Designing a minibinder against a DUF2442 domain-containing protein

How does a small helical protein hold on to a surface that is part greasy, part acidic and part bare backbone? This site, on a DUF2442 domain-containing protein from Pseudomonadota, mixes all three. Nonpolar side chains gain from being covered, while polar groups need new partners for any water they give up. The structures and binding outcomes described here are computer predictions, not measurements.

Target sequence: MRDVIPLPGYRLAVRFHDGTAGTVDMAAMITAPTAGVFARLRDPAEFARVHVLYGVVTWPGEIDLAPDAMHDALAATGEWVLAA

Starting binder, 94 residues: HRRYLSDRELSRLLRAIFRGLRREAQRAGAPELSKEERRREMLRAGREYAREKGLSEDLIDDEFVDALDRYVESEHYDYSVQVRRGMREFFDRR

The predicted pose of the binder on its target:
Amino acid sequence: MRDVIPLPGYRLAVRFHDGTAGTVDMAAMITAPTAGVFARLRDPAEFARVHVLYGVVTWPGEIDLAPDAMHDALAATGEWVLAA
Amino acid sequence: HRRYLSDRELSRLLRAIFRGLRREAQRAGAPELSKEERRREMLRAGREYAREKGLSEDLIDDEFVDALDRYVESEHYDYSVQVRRGMREFFDRR
């Protein structure tokens, strides 16, 4: 994972070193009653703290996204829509 | 103790190691670990995973850590793709 940029609407723009890139849409997952630890990210200030740490999309507090699943979805369609 | 890792087991081993690195960096409040800290955590987390899964712990030695740390230092890696391929080759050469 090379870059991550937070976008409006609980989305991320991401780019991998191999050139794979696209959009991650977290809105459904974050706002669902089953969000669990991701519920913290409903706060825009917390969502904006996203960064890459050792190649993984990460927020403070050990919240992260699986890079394999992200890469597969982006390679297939350019988008990864996380379900609730 | 087993000395062969399937591709699935290799992916899980690497995931456990990188999770350990992230946890240590976050706990220390630093943007990243020093090289010594990073290597120590790779060895620790890798051997813990091997122990839990019935793999030989000596698969996770200084040569393993050297090979893995080259990917971390390069900044030109996607660990889910490039690191897995490289570490598969590392194990195949042993």
């Amino acid at each position: 994972m090379r870059d991550v940029i937070p976008l409006p609407g609980y989305r991320l723009a991401v780019r991998f070193h191999d050139g794979t890139a696209g959009t991650v849409d977290m809105a459904a997952m974050i706002t669902a009653p089953t969000a669990g630890v991701f519920a913290r990210l409903r706060d825009p200030a917390e969502f904006a703290r996203v960064h890459v740490l050792y190649g993984v999309v990460t927020w403070p507090g050990e919240i992260d996204l699986a890079p394999d699943a992200m890469h597969d979805a982006l390679a297939a369609t350019g988008e990864w829509v996380l379900a609730a | 103790h087993r000395r062969y890792l399937s591709d699935r087991e290799l992916s899980r081993l690497l995931r456990a190691i990188f999770r350990g690195l992230r946890r240590e960096a976050q706990r220390a409040g630093a943007p990243e670990l020093s090289k010594e800290e990073r290597r120590r955590e790779m060895l620790r987390a890798g051997r813990e995973y091997a122990r839990e899964k019935g793999l030989s712990e000596d698969l996770i030695d200084d040569e393993f850590v050297d090979a893995l740390d080259r990917y971390v230092e390069s900044e030109h890696y996607d660990y889910s793709v490039q690191v897995r391929r490289g570490m598969r080759e590392f194990f195949d050469r042993r």

At the start, the binder's first helix lies against the target's L53, Y54, E62 and D64. The loop leading into its fourth helix runs past the target's M1 and H17 toward P67 and D68. All edits are to the binder, and each variant is built on and compared with the working design, meaning the best one so far.

1. What does V72L do, in the third helix, where valine rests against the target's Y54? Predicted affinity falls, and valine stays. The variant has no reliably modelled position on the target, so its contacts are unknown. The longer leucine may fit poorly beside the tyrosine ring.

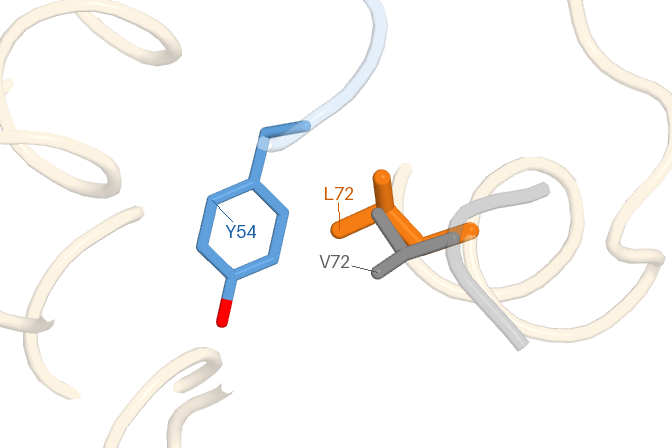
V72L beside the target's Y54, with the old side chain gray, the new one orange and target residues blue. In every panel, a dashed line is a polar contact in that particular model; a bond that most other predictions lack is treated as absent in the text.

2. What comes of R15H, R23V and Y79W, where R15 grazes the target's D68, R23 forms a salt bridge with its E62, and Y79 covers its V56 and P67? Predicted affinity holds about level, and the edits are not kept. H15 lies against the target's A66 and P67 and hydrogen-bonds to D68, V23 touches E62, and W79 meets P67 and D68. Elsewhere, binder S11 gains a hydrogen bond to the target's D68 while binder S80 loses one. Gains and losses may simply cancel.

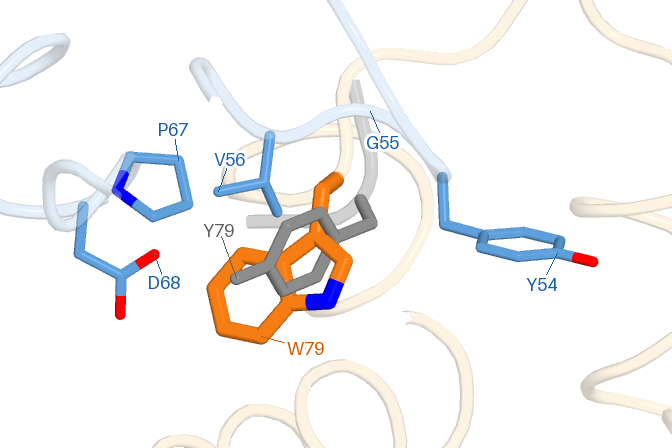
Y79W with the target's Y54, G55, V56, P67 and D68.

3. How does the binder take R23K, E32M and Y77H? R23 pairs with the target's E62, and E32 brushes its Y54. Y77 lies on the target's Y54 and G55 while its backbone hydrogen-bonds to M1 and H17. Predicted affinity falls sharply, and the starting design stands. No dependable bound structure emerges. Losing the tyrosine may matter, but the three edits cannot be separated.

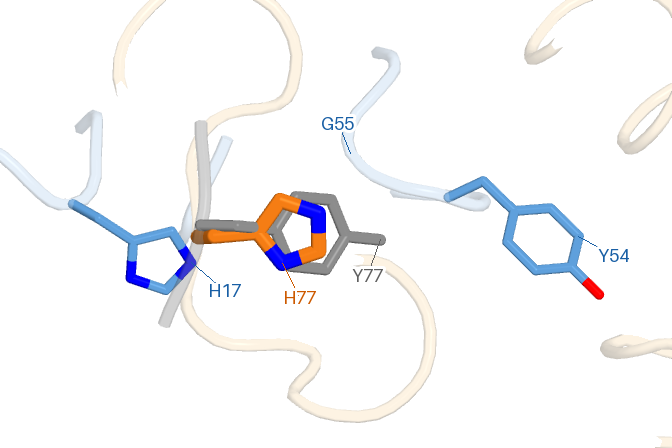
Y77H with the target's H17, Y54 and G55.

4. What happens with Y4R, A67V and S80P, where only S80 makes steady contact, touching and hydrogen-bonding to the target's D68? Predicted affinity rises, and all three edits enter the working design. P80 sits against the target's P67 and D68, and binder R38 now reaches the target's Y54, while R4 and V67 make no lasting contact. Proline often suits the start of a helix and could stiffen the fourth helix here, though the gain belongs to the edits as a group.

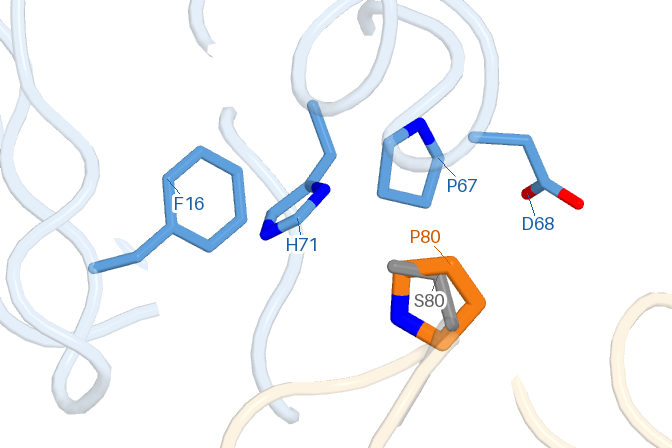
S80P with the target's F16, P67, D68 and H71.

5. What follows from Q26E, H76Y and P80R? Q26 hydrogen-bonds to the target's backbone at W59 and E62, H76 leans on its H17, and P80 touches its P67 and D68. There is a large fall in predicted affinity, so the edits are dropped. The model cannot place this variant with confidence. Glutamate lacks glutamine's hydrogen-bond donor and brings negative charge near the target's E62, which is one possible cause; losing the proline is another.

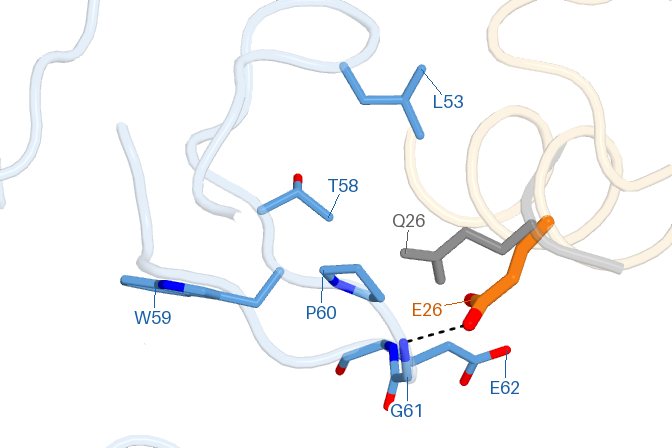
Q26E with the target's L53, T58, W59, P60, G61 and E62.

6. How do A25V, V72K and D78N fare together? A25 touches the target's L53, and V72 its Y54. D78 hydrogen-bonds to the target's backbone at M1, H17 and D18 and nestles against F16 and H17. Predicted affinity falls steeply, and none is kept. The new contacts are uncertain. Lysine puts a charge in a nonpolar contact, and asparagine trades a hydrogen-bond acceptor for a donor, so either could contribute, as could the bulkier valine.

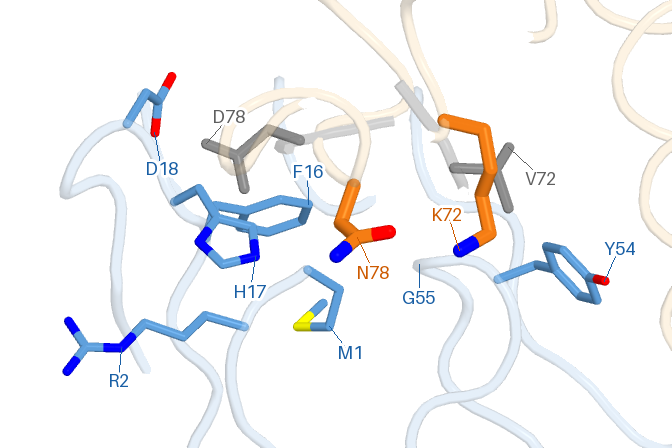
D78N and V72K with the target's M1, R2, F16, H17, D18, Y54 and G55.

7. What is the effect of three arginines, E32R, H76R and Y77R? E32 skims the target's Y54, and H76 touches its H17. Y77 covers the target's Y54 and G55 and hydrogen-bonds to its backbone at M1 and G55. Predicted affinity falls far below that of the working design, which is retained. With no trustworthy complex to inspect, one guess is that long, charged side chains cannot reproduce the fit of the two rings.

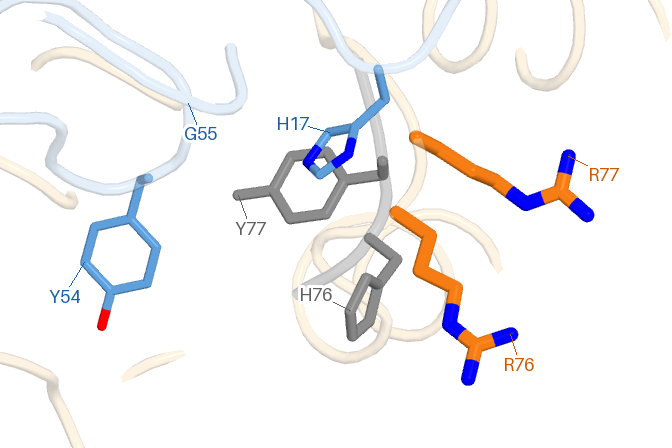
Y77R and H76R with the target's H17, Y54 and G55.

8. What does D78M do alone, replacing the aspartate that bonds to the target's backbone at M1, H17 and D18 but also sits near D18's negative charge? Predicted affinity falls heavily, and aspartate stays. The variant finds no convincing placement. Methionine removes the like-charge pairing but cannot take over the hydrogen bonds, which suggests that those bonds outweigh any repulsion.

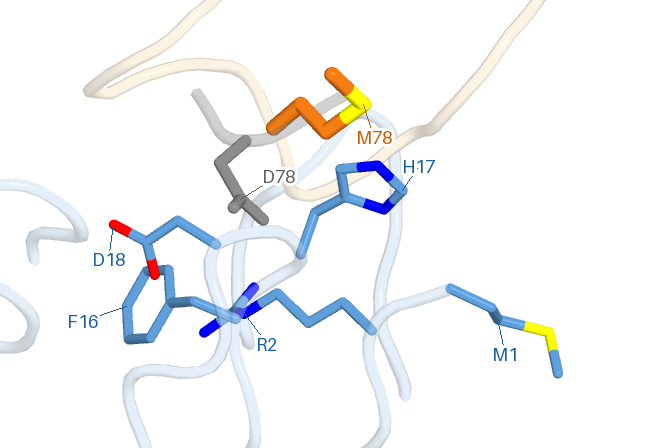
D78M with the target's M1, R2, F16, H17 and D18.

9. What about D78Y, which puts a ring and a hydroxyl where aspartate meets the target's M1, F16, H17 and D18? Again the fall in predicted affinity is large, and the edit is set aside. How this variant would sit is unresolved. Tyrosine is probably too bulky, and its one distant hydroxyl is a poor substitute for a compact carboxylate.

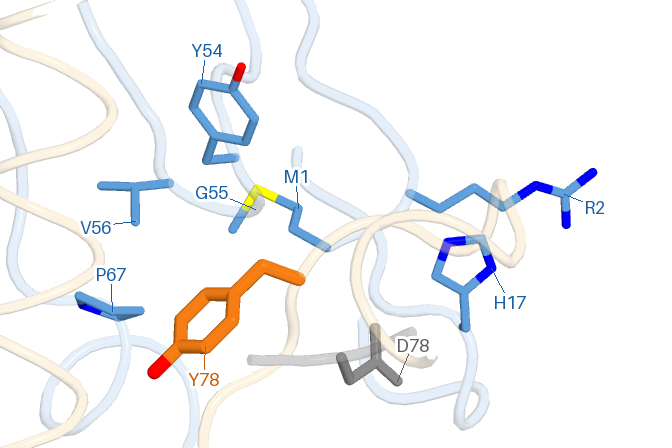
D78Y overlaid on the earlier design's pose, with the target's M1, R2, H17, Y54, G55, V56 and P67.

10. Where do L33M, H76Q and Y79K lead? The backbone of L33 hydrogen-bonds to the target's Y54, H76 rests on its H17, and Y79 on its P67. Predicted affinity falls a long way, leaving the working design unchanged. No new contacts can be assigned reliably. Aromatic rings stack well on proline, so losing Y79 is a plausible cause, but it is not tested alone.

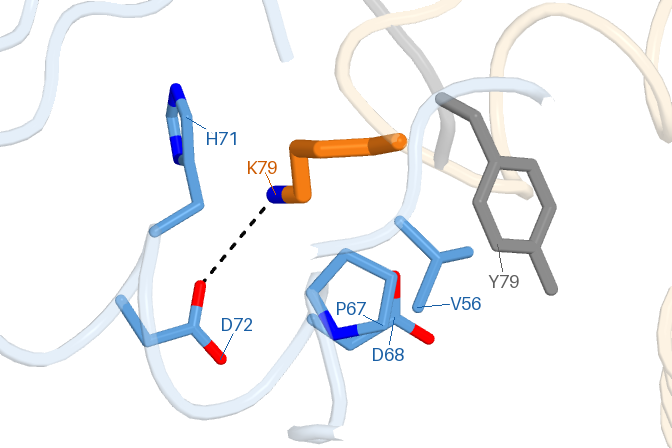
Y79K with the target's V56, P67, D68, H71 and D72.

11. What does A30P change, in the loop after the first helix, where alanine has no lasting contact with the target? Predicted affinity rises, and P30 joins the working design. The proline makes no steady contact either, so contacts do not explain the gain. It may restrict the loop to a shape that suits the neighboring interface.

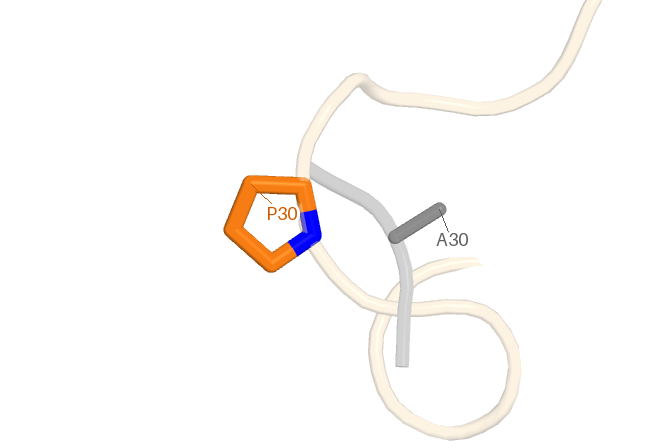
A30P, with no target residue near enough to draw.

12. What happens when Y77F removes just the hydroxyl from a tyrosine that touches the target's G55 and hydrogen-bonds to its backbone at G55 and M1? Predicted affinity falls sharply, and tyrosine is retained. F77 keeps the backbone-to-backbone bond with M1 and lies on the target's Y54 and G55, but the hydrogen bond to G55 is gone. A new salt bridge from binder R84 to the target's D68 does not compensate. The hydroxyl appears to supply something that ring contact alone cannot.

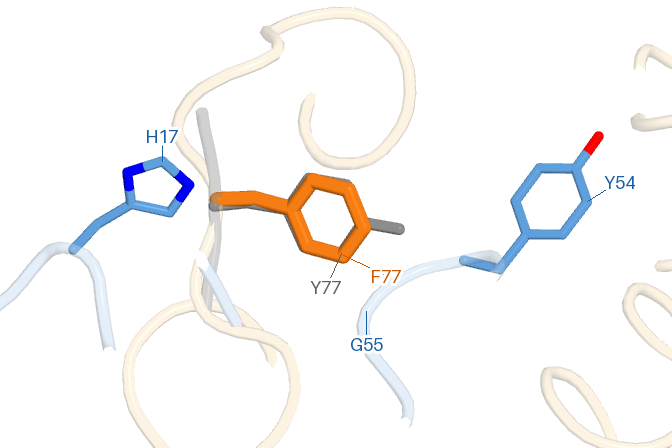
Y77F with the target's H17, Y54 and G55.

13. How does P80H play out, where proline sits against the target's P67 and D68? Predicted affinity falls, so proline remains. H80 touches the target's F16, D68 and H71 but leaves P67, and binder Q26 no longer rests on the target's E62. Proline's rigidity, or its fit against P67, may be worth more than histidine's longer reach.

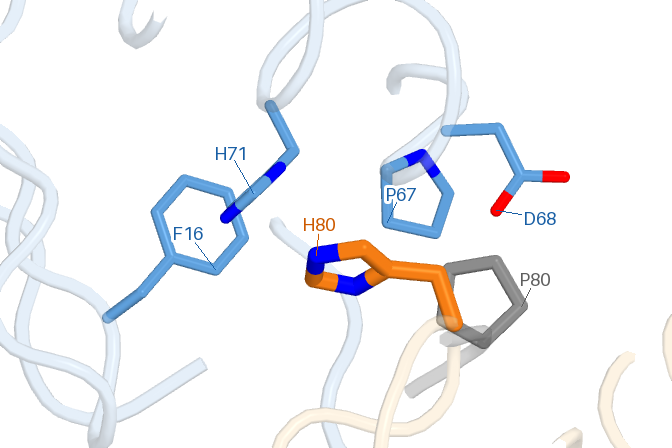
P80H with the target's F16, P67, D68 and H71.

14. What results from R22F, R23Y and D78S? R22 stretches across the target's L53, Y54 and V56 and forms a salt bridge with D64. R23 pairs with the target's E62, and D78 bonds to its backbone at M1, H17 and D18. Predicted affinity falls steeply, and all three are discarded. The model gives no firm bound arrangement. Removing two salt bridges and the carboxylate at once is the likely cause, though each share is unknown.

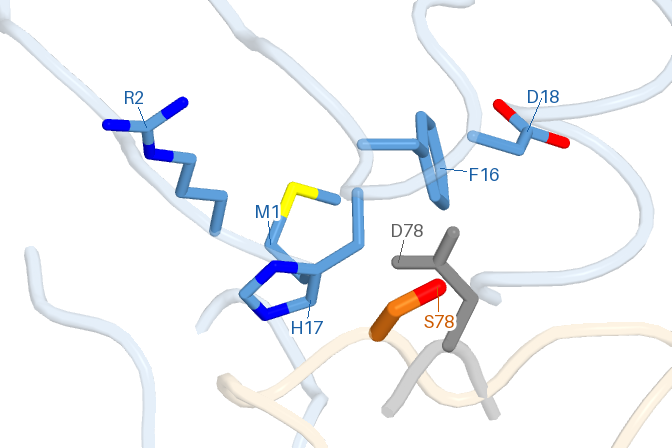
D78S overlaid on the earlier design's pose, with the target's M1, R2, F16, H17 and D18.

15. What does Y77Q do, putting a flexible amide where tyrosine touches the target's G55 and bonds to its backbone at G55 and M1? The variant shows a large fall in predicted affinity and is not kept. Q77 only grazes the target's H17. Binder H76 and Q26 lose their packing against the target's H17 and L53, respectively, although other contacts appear. Polarity alone seems insufficient: the ring may be needed to hold a hydrogen-bonding group in place.

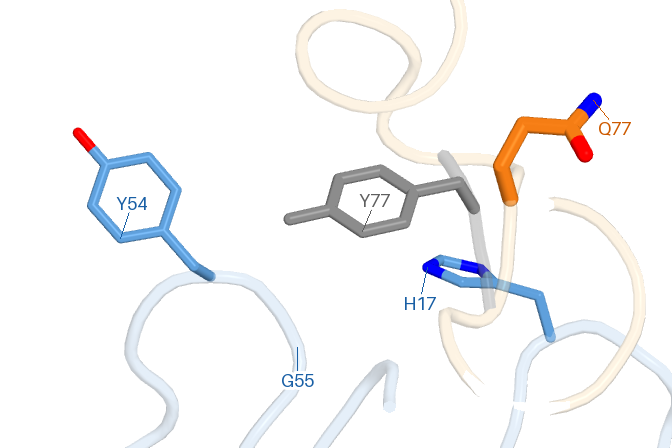
Y77Q with the target's H17, Y54 and G55.

16. What comes of L43K in the second helix with Q82D and F91L in the fourth, where none of the old residues steadily touches the target? Predicted affinity rises, and all three are carried forward. The new residues also lack steady contacts. The backbone of binder E75 gains a hydrogen bond to the target's H17, while binder Y77 stops resting on the target's G55. These shifts do not clearly explain the gain, which may come from the binder's own fold.

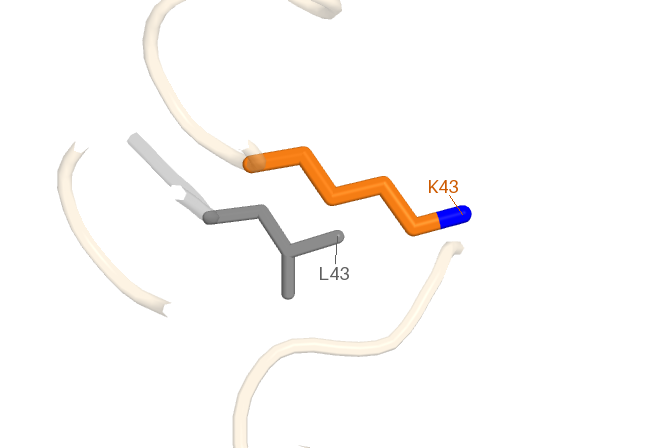
L43K, with no target residue near enough to draw.

The best design overall carries Y4R, A30P, L43K, A67V, S80P, Q82D and F91L. Its predicted affinity is far above that of the start, and its interface is modelled with confidence.

Final binder: HRRRLSDRELSRLLRAIFRGLRREAQRAGPPELSKEERRREMKRAGREYAREKGLSEDLIDDEFVDVLDRYVESEHYDYPVDVRRGMREFLDRR

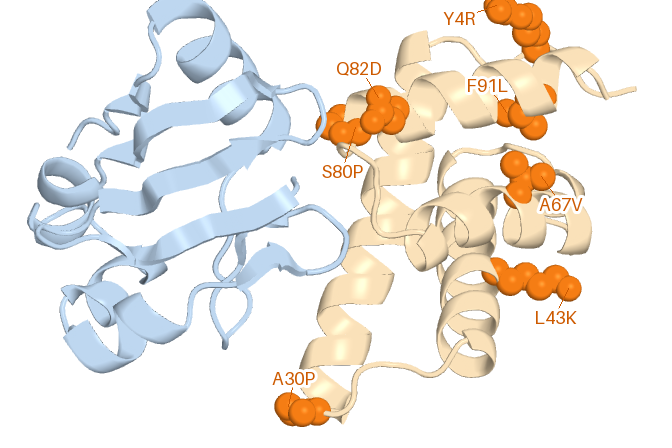
The final complex, with the target pale blue, the binder pale orange and side chains that differ from the start as orange spheres.

What does this target want from a binder? The predictions favor a largely nonpolar cover for the target's L53 and Y54, supplied by binder F18, L21, A25 and V72 with help from R22 and R38. Even leucine is disfavored at position 72. The best model pairs binder R22 and R23 with the target's D64 and E62, and sets the neutral amide of Q26 against the target's backbone. These three positions are never edited alone, and one combination tolerates losing R23.

The clearest preferences lie in the loop before the binder's fourth helix. Position 78 favors aspartate, which bonds to the target's backbone at M1, H17 and D18 despite the nearby like charge. Position 77 favors tyrosine over phenylalanine or glutamine, although it is not among the final model's main contacts, so the reason remains tentative. Beside the target's P67, the predictions favor proline at binder position 80 and, less certainly, an aromatic ring at 79.

They argue against replacing D78 or Y77, or trading hydrogen bonds to the target's backbone for bulk. Positions away from the contact surface deserve attention too, since six of the seven retained edits make no steady contact with the target.